# Minibinder substitutions against a sigma-70 region 4 domain protein

Target, an RNA polymerase sigma-70 region 4 domain-containing protein from Eubacteriales: MMTARAAALRQWIGRAKKIHDKLYPYEQAVRNLDGACGIDSICRERDRLRAKEAAARLELYDLLTNAVLPPRQFTILNLHYLQYESWTAIANKLNIERRYALQIHLQAIERLASQREINKGFLLGASP

Starting minibinder, 68 residues: MSRFERRKRRIRRRLERKLEELRRSQENNAAVEQKISKLIFLLRMVDSDGPESYELLARIDEKIKKLS

Predicted structure:
């Protein structure tokens, strides 16, 4: 079981992917409405979400680049949360078992949570 | 060519130059590989599909400066 700090951190680093997934119906709607009347509000929301995702990606980039992580832990977080790869794809790329990739993922989250000076910013803004 | 695209191109050139310098060094350690990954990420952010944003370009430029 993860500590409360580690669980909050995992939720925070997943923000970009959540926005990315939320974008899917808007990207589909823009494609399906191509040139149709009333598309402006859908396009505005798509663009807002694209901008929100970009900001979240840069914030996660800052966290990961400031952290002290073993190379494999850094790689797994980058592939999953910034490159949006599935655990199966990651395991195949690293030539390891999927279960082992998930273990490295947990170790990475715990290591990030222990580095309080680096991750202080996410806790101060965690209310939203 | 627009002012935005000119700025975008300048930032891309800086990233490409840094990336090429690392690849030419022929050092092959974890620190170099990590820096290459960072540069590739920033290149993808520069080339991402989205509305034109001077703020995004400024944030990327800020991160490039931290890599030096």
């Amino acid at each position: 079981m993860m500590t409360a700090r580690a669980a909050a951190l995992r939720q925070w680093i997943g923000r970009a992917k959540k926005i990315h997934d939320k974008l899917y119906p808007y990207e589909q709607a823009v494609r399906n409405l191509d040139g149709a009347c009333g598309i402006d509000s859908i396009c505005r929301e798509r663009d807002r979400l694209r901008a929100k995702e970009a900001a979240a990606r840069l914030e996660l980039y800052d966290l990961l680049t400031n952290a002290v992580l073993p190379p494999r832990q850094f790689t797994i977080l980058n592939l999953h949360y910034l490159q949006y790869e599935s655990w199966t794809a990651i395991a195949n790329k690293l030539n390891i078992e999927r279960r082992y990739a998930l273990q490295i993922h947990l170790q990475a989250i715990e290591r990030l949570a222990s580095q309080r000076e680096i991750n202080k910013g996410f806790l101060l803004g965690a209310s939203p | 060519m627009s002012r935005f695209e000119r700025r975008k191109r300048r930032i891309r050139r800086r990233l490409e130059r840094k990336l090429e310098e690392l690849r030419r060094s022929q050092e092959n350690n974890a620190a170099v590989e990590q820096k290459i990954s960072k540069l590739i990420f920033l290149l993808r952010m520069v080339d991402s599909d989205g509305p034109e944003s001077y703020e995004l370009l400024a944030r990327i430029d800020e991160k490039i400066k931290k890599l030096s």

The site lay on the target's helices, where Leu58, Tyr61, Phe74 and Leu82 offered hydrophobic surface among polar residues such as Arg57, Asp62 and Gln83. The starting binder met it mainly with its second and third helices and the loop between them. All structures and binding effects here, however plausible, were computed and not measured.

Each trial made substitutions in the parent sequence, meaning the best design up to that point.

## Trial 1: arginine 44 to lysine, aspartate 49 to glutamate

The interaction made by this variant was predicted to lose a great deal of strength against the parent sequence. Binder Arg44 had hydrogen-bonded to target Gln83, while binder Asp49 only grazed target Arg50. Both substitutions preserved charge, yet no reliable complex emerged, leaving the loss unexplained.

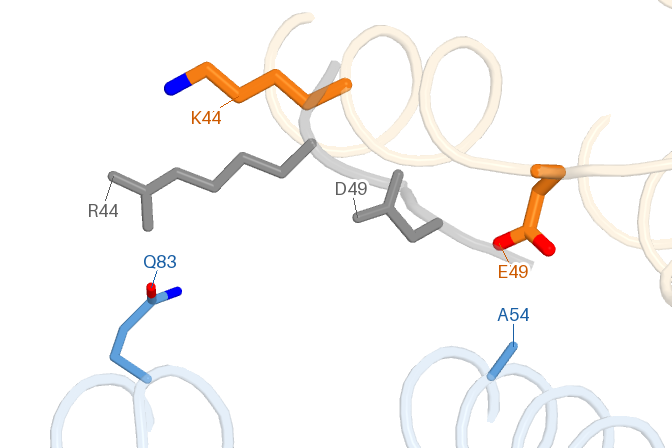
Arginine 44 to lysine and aspartate 49 to glutamate near target Ala54 and Gln83, with old side chains gray, new ones orange and target residues blue. The close-ups each come from a single predicted structure, whose polar contacts are dashed; only those that persist from model to model count as bonds in the text.

## Trial 2: glutamine 34 to glycine, lysine 63 to glutamate

These substitutions probably left the binder holding the target less tightly, according to the model. Gly34 lost the glutamine's contact with target Phe74. Binder Lys63 had lain against target Leu58 and Tyr61 and formed a salt bridge with Asp62; in an altered pose, Glu63 met target Ile39 and Ser41 instead. Repulsion from Asp62 may have contributed, although glycine also tends to destabilize helices.

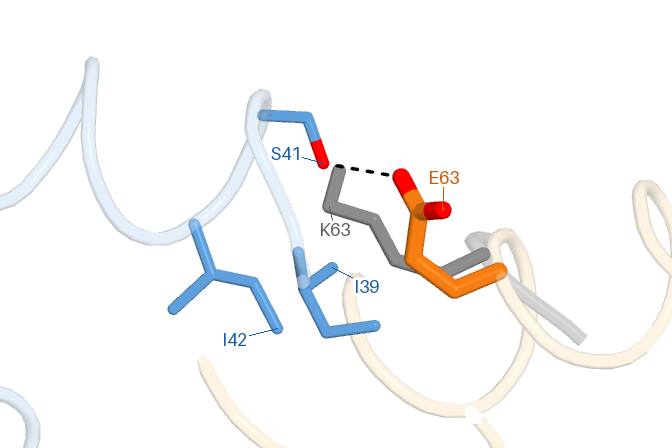
Lysine 63 to glutamate near target Ile39, Ser41 and Ile42, with the old binder overlaid on the new pose.

## Trial 3: phenylalanine 41 to isoleucine, methionine 45 to phenylalanine

Of the parent sequence and this variant, the better predicted binder was the variant. Binder Phe41 had contacted target Arg57, Tyr61 and Leu82, whereas Ile41 met Tyr61, Phe74 and Asn78. Binder Met45 had covered target Ala54, Arg57 and Leu58; Phe45 gave up Ala54 and added Tyr61 and Leu82.

Moving the ring one helical turn may have filled this hydrophobic patch better, even though binder Ala30 and Gln34 lost their contacts. Both substitutions were carried forward.

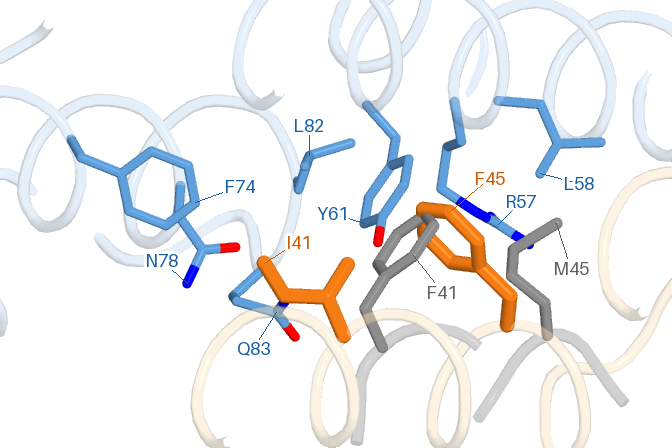
Phenylalanine 41 to isoleucine and methionine 45 to phenylalanine among target Arg57, Leu58, Tyr61, Phe74, Asn78 and Leu82.

## Trial 4: proline 51 to alanine

When alanine was introduced at binder position 51, predicted binding declined. The proline had rested against target Arg50 and Ala51, while the alanine made no lasting contact. Binder Asp49 gained a salt bridge to target Arg50 but also approached the like-charged Glu27. Proline's rigidity may have helped shape the loop.

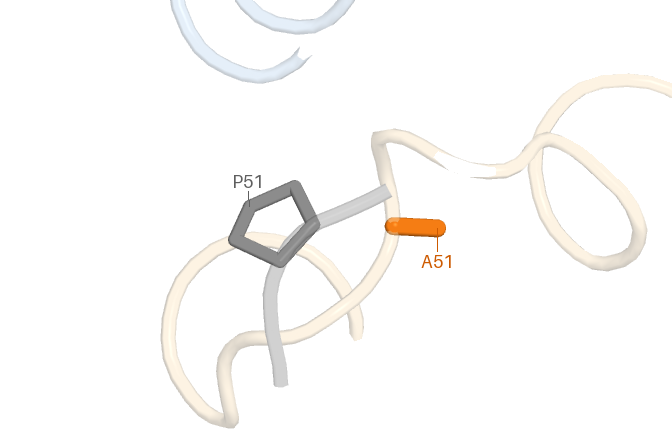
Proline 51 to alanine, with the old binder overlaid on the new pose and no target residue near enough to draw.

## Trial 5: asparagine 28 to glutamine, isoleucine 60 to valine

Gln28 with Val60 made for a much poorer predicted binder than the parent sequence. Binder Asn28 had no stable target contact, and Ile60 only brushed target Leu58. The variant could not be placed with confidence, and such sparse contacts did not explain why.

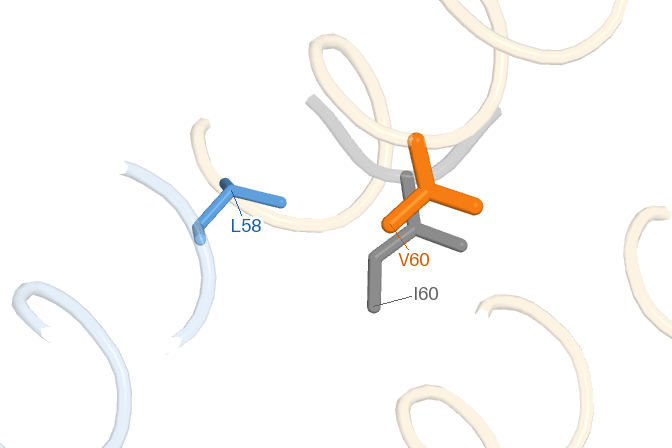
Isoleucine 60 to valine beside target Leu58.

## Trial 6: leucine 15 to isoleucine, glutamine 34 to phenylalanine

With these substitutions in place, the binder was predicted to hold the target more tightly. Position 15, in the binder's first helix, had no steady target contact before or after. Binder Gln34 had none in the parent sequence either, but Phe34 reached target Phe74. That aromatic pairing was the likelier explanation, though it was not tested alone. Both substitutions were kept.

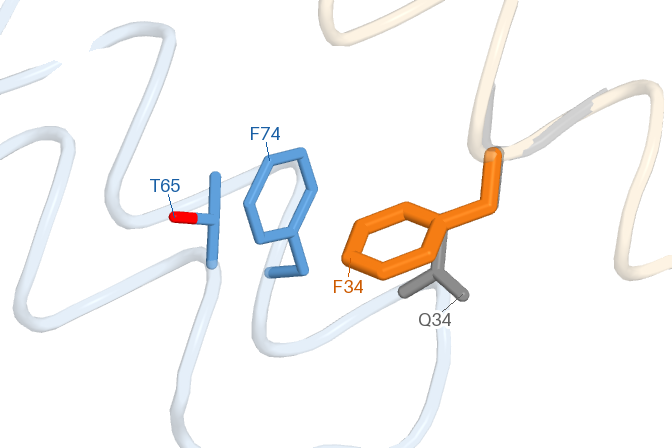
Glutamine 34 to phenylalanine near target Thr65 and Phe74.

## Trial 7: leucine 56 to histidine, isoleucine 60 to lysine

The modelled interaction of this variant was far weaker than that of the parent sequence. Binder Leu56 had sat against target Ala54, with Ile60 just reaching target Leu58. The pose changed, and neither replacement held a contact. Polar side chains probably suited this nonpolar stretch poorly, or disturbed the binder's own packing.

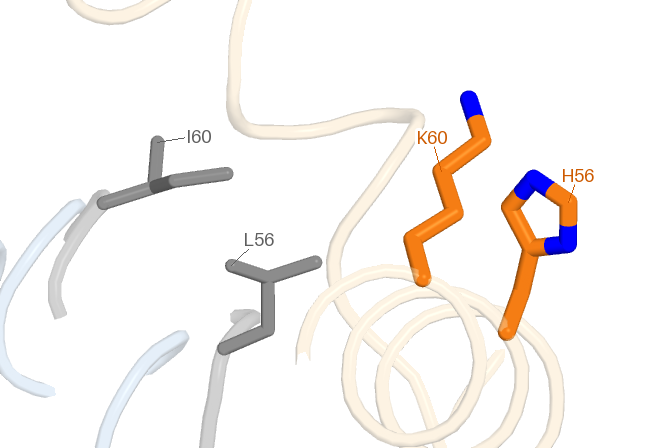
Leucine 56 to histidine and isoleucine 60 to lysine, with the old binder overlaid on the new pose and no target residue near enough to draw.

## Trial 8: isoleucine 60 to valine

On its own, Val60 probably left the binder less tightly bound, by the computed comparison. Like isoleucine, it only skimmed target Leu58, but binder Phe45 shifted toward target Ala54 and away from Tyr61 and Leu82. The larger isoleucine may therefore have supported the packing that positioned the ring.

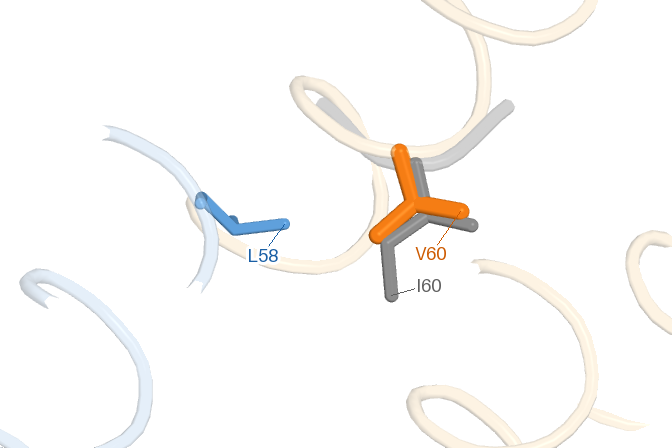
Isoleucine 60 to valine next to target Leu58.

## Trial 9: lysine 38 to arginine, lysine 66 to arginine

Between the parent sequence and the double arginine variant, the predictions favored the parent by a wide margin. Binder Lys38 had lain along target Tyr61 and Thr65, while Lys66 had no regular contact. No dependable pose was found. Arginine's bulkier head may have fitted badly at 38, but the substitutions were not separated.

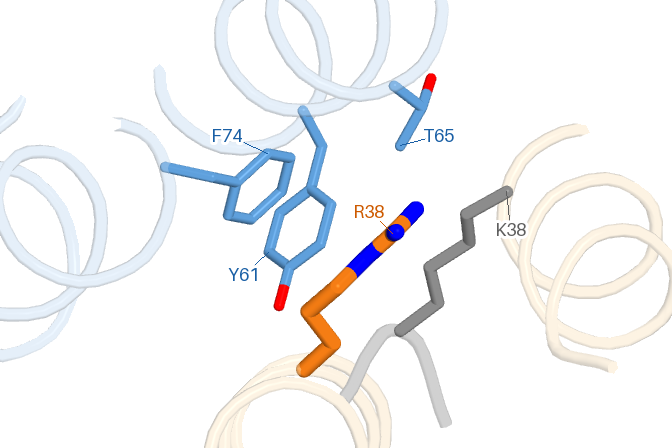
Lysine 38 to arginine near target Tyr61, Thr65 and Phe74.

## Trial 10: isoleucine 41 to valine, arginine 59 to lysine

When Val41 and Lys59 entered the parent sequence, predicted binding weakened. Binder position 59 contacted target Leu58 with either side chain. The shorter Val41 kept target Tyr61 but no longer reached Phe74 or Asn78, which suggested an underfilled patch.

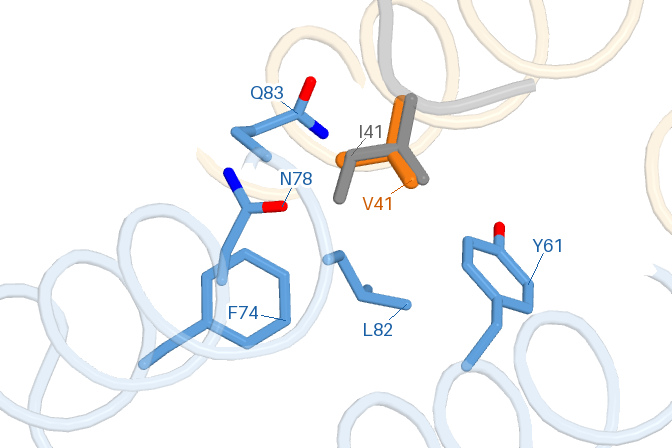
Isoleucine 41 to valine among target Tyr61, Phe74, Asn78, Leu82 and Gln83.

## Trial 11: lysine 38 to proline

Proline at binder position 38 gave a far poorer expected binder than the parent sequence. Where the lysine had rested on target Tyr61 and Thr65, there was now no trustworthy complex to inspect. Proline cannot donate a backbone hydrogen bond and may have distorted the second helix, besides removing the long side chain.

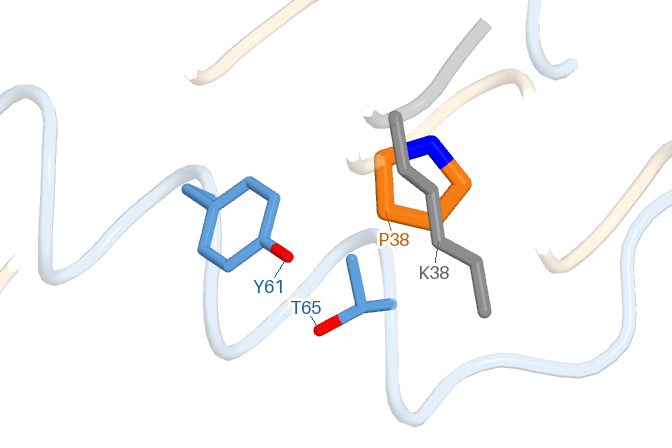
Lysine 38 to proline beside target Tyr61 and Thr65.

## Trial 12: aspartate 49 to tyrosine

Once Tyr49 was in place, the binder was predicted to grip the target more tightly. The aspartate had made only glancing contact with target Arg50, whereas the tyrosine settled against target Ala54, a small nonpolar residue that plausibly left room for a ring.

The loop's other contacts changed too. Binder Pro51 left target Arg50 and Ala51, and binder Glu52 moved against target Arg50 and Asp47, despite sharing the aspartate's charge. Tyr49 was carried forward.

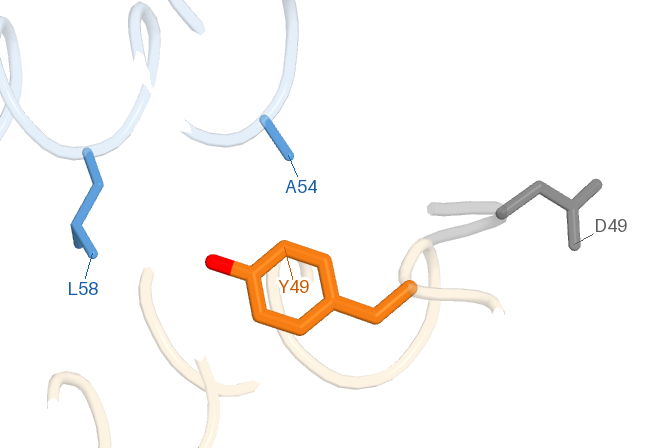
Aspartate 49 to tyrosine near target Ala54 and Leu58, with the old binder overlaid on the new pose.

## Trial 13: arginine 59 to lysine, lysine 63 to arginine

The interaction made by this variant kept roughly the predicted strength of the parent sequence. Binder Arg59 had by now formed a salt bridge with target Asp62; Lys59 lost it but stayed on target Leu58. Binder Arg63 reproduced the lysine's contacts with target Leu58, Tyr61 and Asp62, so a positive charge at 63 may have sufficed. The parent sequence was retained.

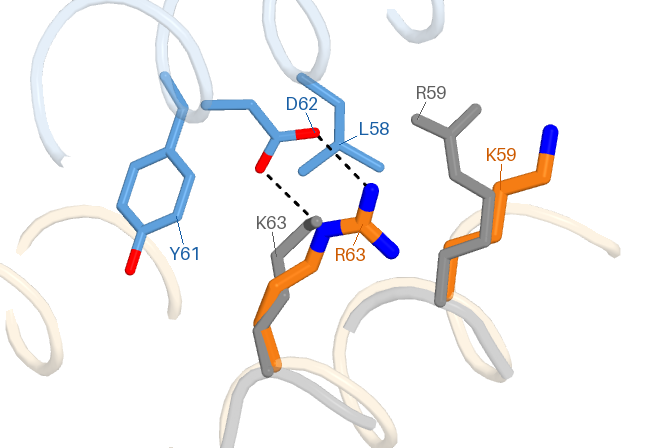
Arginine 59 to lysine and lysine 63 to arginine around target Leu58, Tyr61 and Asp62.

## Trial 14: arginine 44 to asparagine, phenylalanine 45 to leucine

This pair probably left binding about as tight as before, in the prediction. Binder position 44 traded a hydrogen bond to target Gln83 for one to Arg57. Leu45 kept target Arg57 and Tyr61 but lost the phenylalanine's reach to Leu58 and Leu82. Either the smaller hydrophobic residue was adequate or the effects offset each other. Neither substitution was kept.

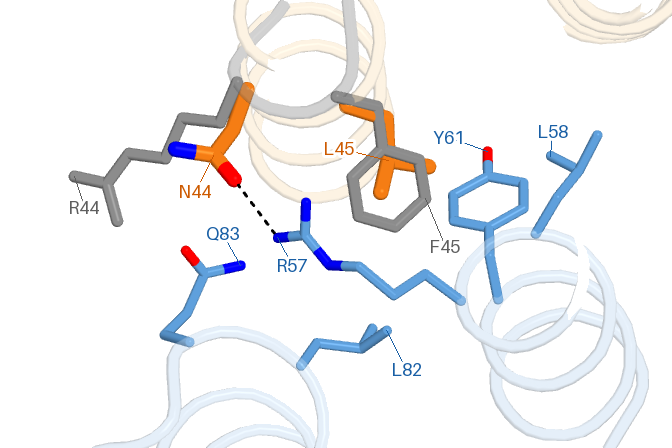
Arginine 44 to asparagine and phenylalanine 45 to leucine near target Arg57, Leu58, Tyr61, Leu82 and Gln83.

## Trial 15: serine 53 to tyrosine

Of the parent sequence and the Tyr53 variant, the parent was by far the better predicted binder. The serine had lightly touched target Arg50, Ala51 and Ala54, and the tyrosine made fuller contact with them all. The added contact did not explain the loss, though the bulky ring may have crowded the binder's loop.

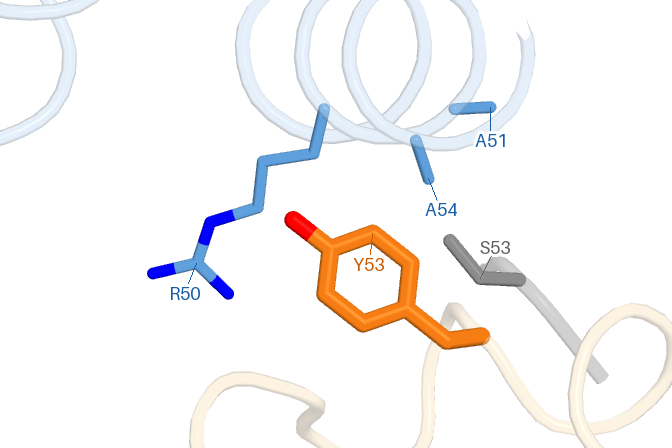
Serine 53 to tyrosine near target Arg50, Ala51 and Ala54.

## Trial 16: isoleucine 41 to threonine, leucine 56 to phenylalanine

When Thr41 and Phe56 were introduced, predicted binding held about steady. Thr41 lost the isoleucine's contact with target Phe74, but kept Tyr61 and hydrogen-bonded to Asn78. Binder Leu56 had contacted target Ala54, and Phe56 extended this to target Ala51, Ala55 and Leu58. The hydrogen bond or the broader ring may have compensated for the smaller residue at 41. The parent sequence stood.

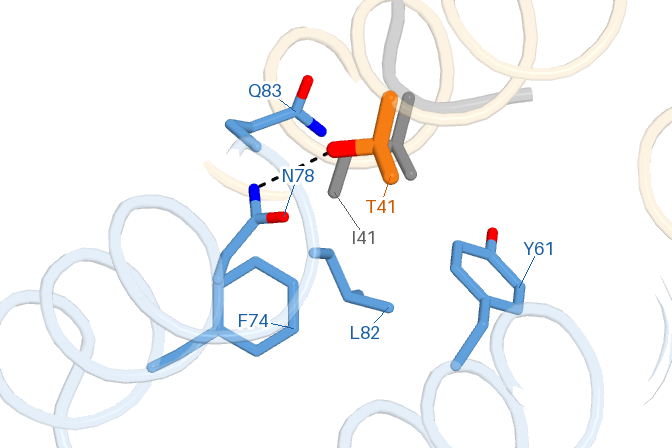
Isoleucine 41 to threonine among target Tyr61, Phe74, Asn78, Leu82 and Gln83.

## Trial 17: arginine 44 to serine, glycine 50 to lysine

Ser44 with Lys50 gave a binder expected to be on par with the parent sequence. The serine preserved the hydrogen bond to target Gln83, suggesting that arginine's length and charge were dispensable. Binder Gly50 had made no steady contact, while Lys50 lay against target Arg50, where like charges may have cancelled any benefit. Neither substitution went forward.

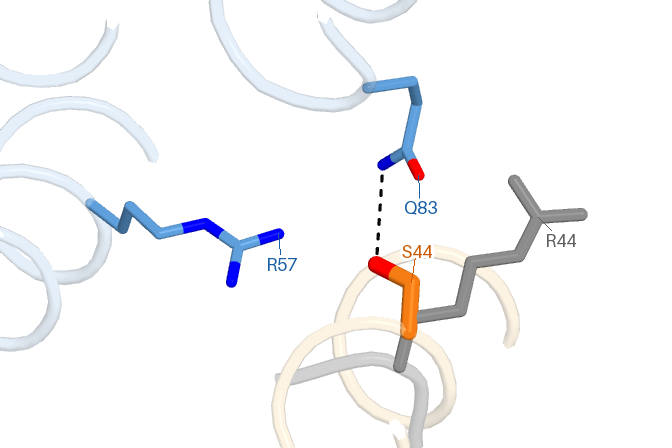
Arginine 44 to serine near target Arg57 and Gln83.

## Trial 18: glutamate 52 to isoleucine

With Ile52 in its loop, the binder was predicted to hold the target much more loosely. Glu52 had nestled against target Asp47, Arg50 and Ala51, whereas the isoleucine merely grazed Ala54. Binder Ser48 also lost its hydrogen bond to target Arg57, and binder Leu56 lost target Ala54. The glutamate may have anchored the loop on this charged surface, its attraction to Arg50 outweighing repulsion from Asp47.

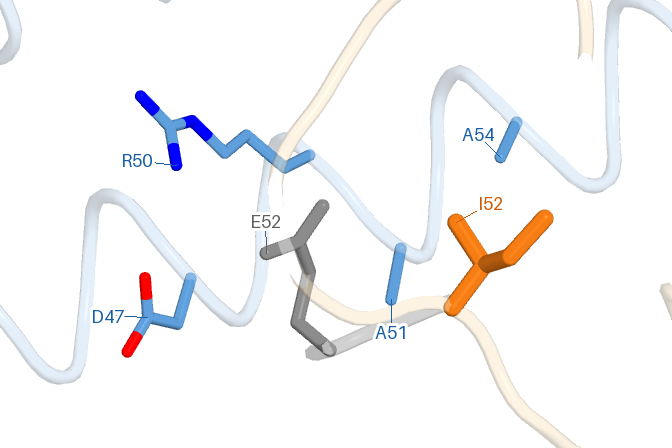
Glutamate 52 to isoleucine near target Asp47, Arg50, Ala51 and Ala54.

## The final design and what the target wants

The best design came from trial 12: MSRFERRKRRIRRRIERKLEELRRSQENNAAVEFKISKLIILLRFVDSYGPESYELLARIDEKIKKLS

It combined leucine 15 to isoleucine, glutamine 34 to phenylalanine, phenylalanine 41 to isoleucine, methionine 45 to phenylalanine and aspartate 49 to tyrosine. Its interface was modelled with confidence, and its predicted binding was far better than that of the starting binder.

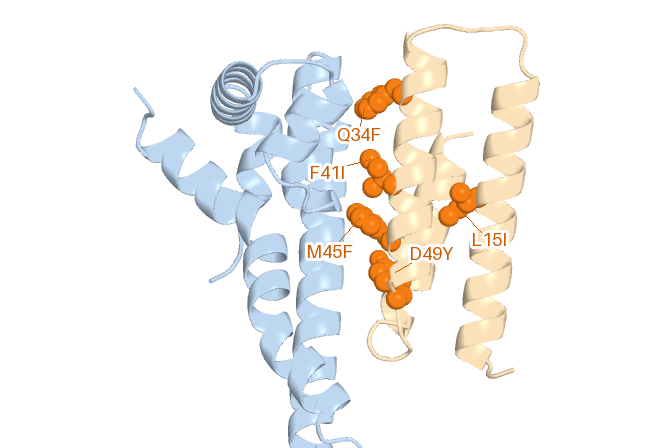
The final complex, with the target pale blue, the binder pale orange and side chains that differ from the start as orange spheres.

The predictions favored a hydrophobic face on the binder's second helix: Phe34 against target Phe74, Ile41 and Leu42 against target Tyr61, and Phe45 spanning target Arg57, Leu58, Tyr61 and Leu82. Binder Lys38 was best left on target Tyr61 and Thr65. Position 44 accepted arginine, asparagine or serine in designs that kept a hydrogen bond to target Gln83 or Arg57.

In the binder's loop, they favored tyrosine at 49 over target Ala54, proline at 51, glutamate at 52 beside target Arg50, and a small residue at 53. The third helix did best with leucine or phenylalanine at 56, isoleucine at 60, and a positive side chain at 63 facing target Asp62.

Taken singly, proline at binder position 38, alanine at 51, isoleucine at 52, tyrosine at 53 and valine at 60 all lowered predicted binding. On the weaker evidence of paired substitutions, the predictions also argued against arginine at 38, valine at 41, polar residues at 56 and 60, and a negative charge at 63.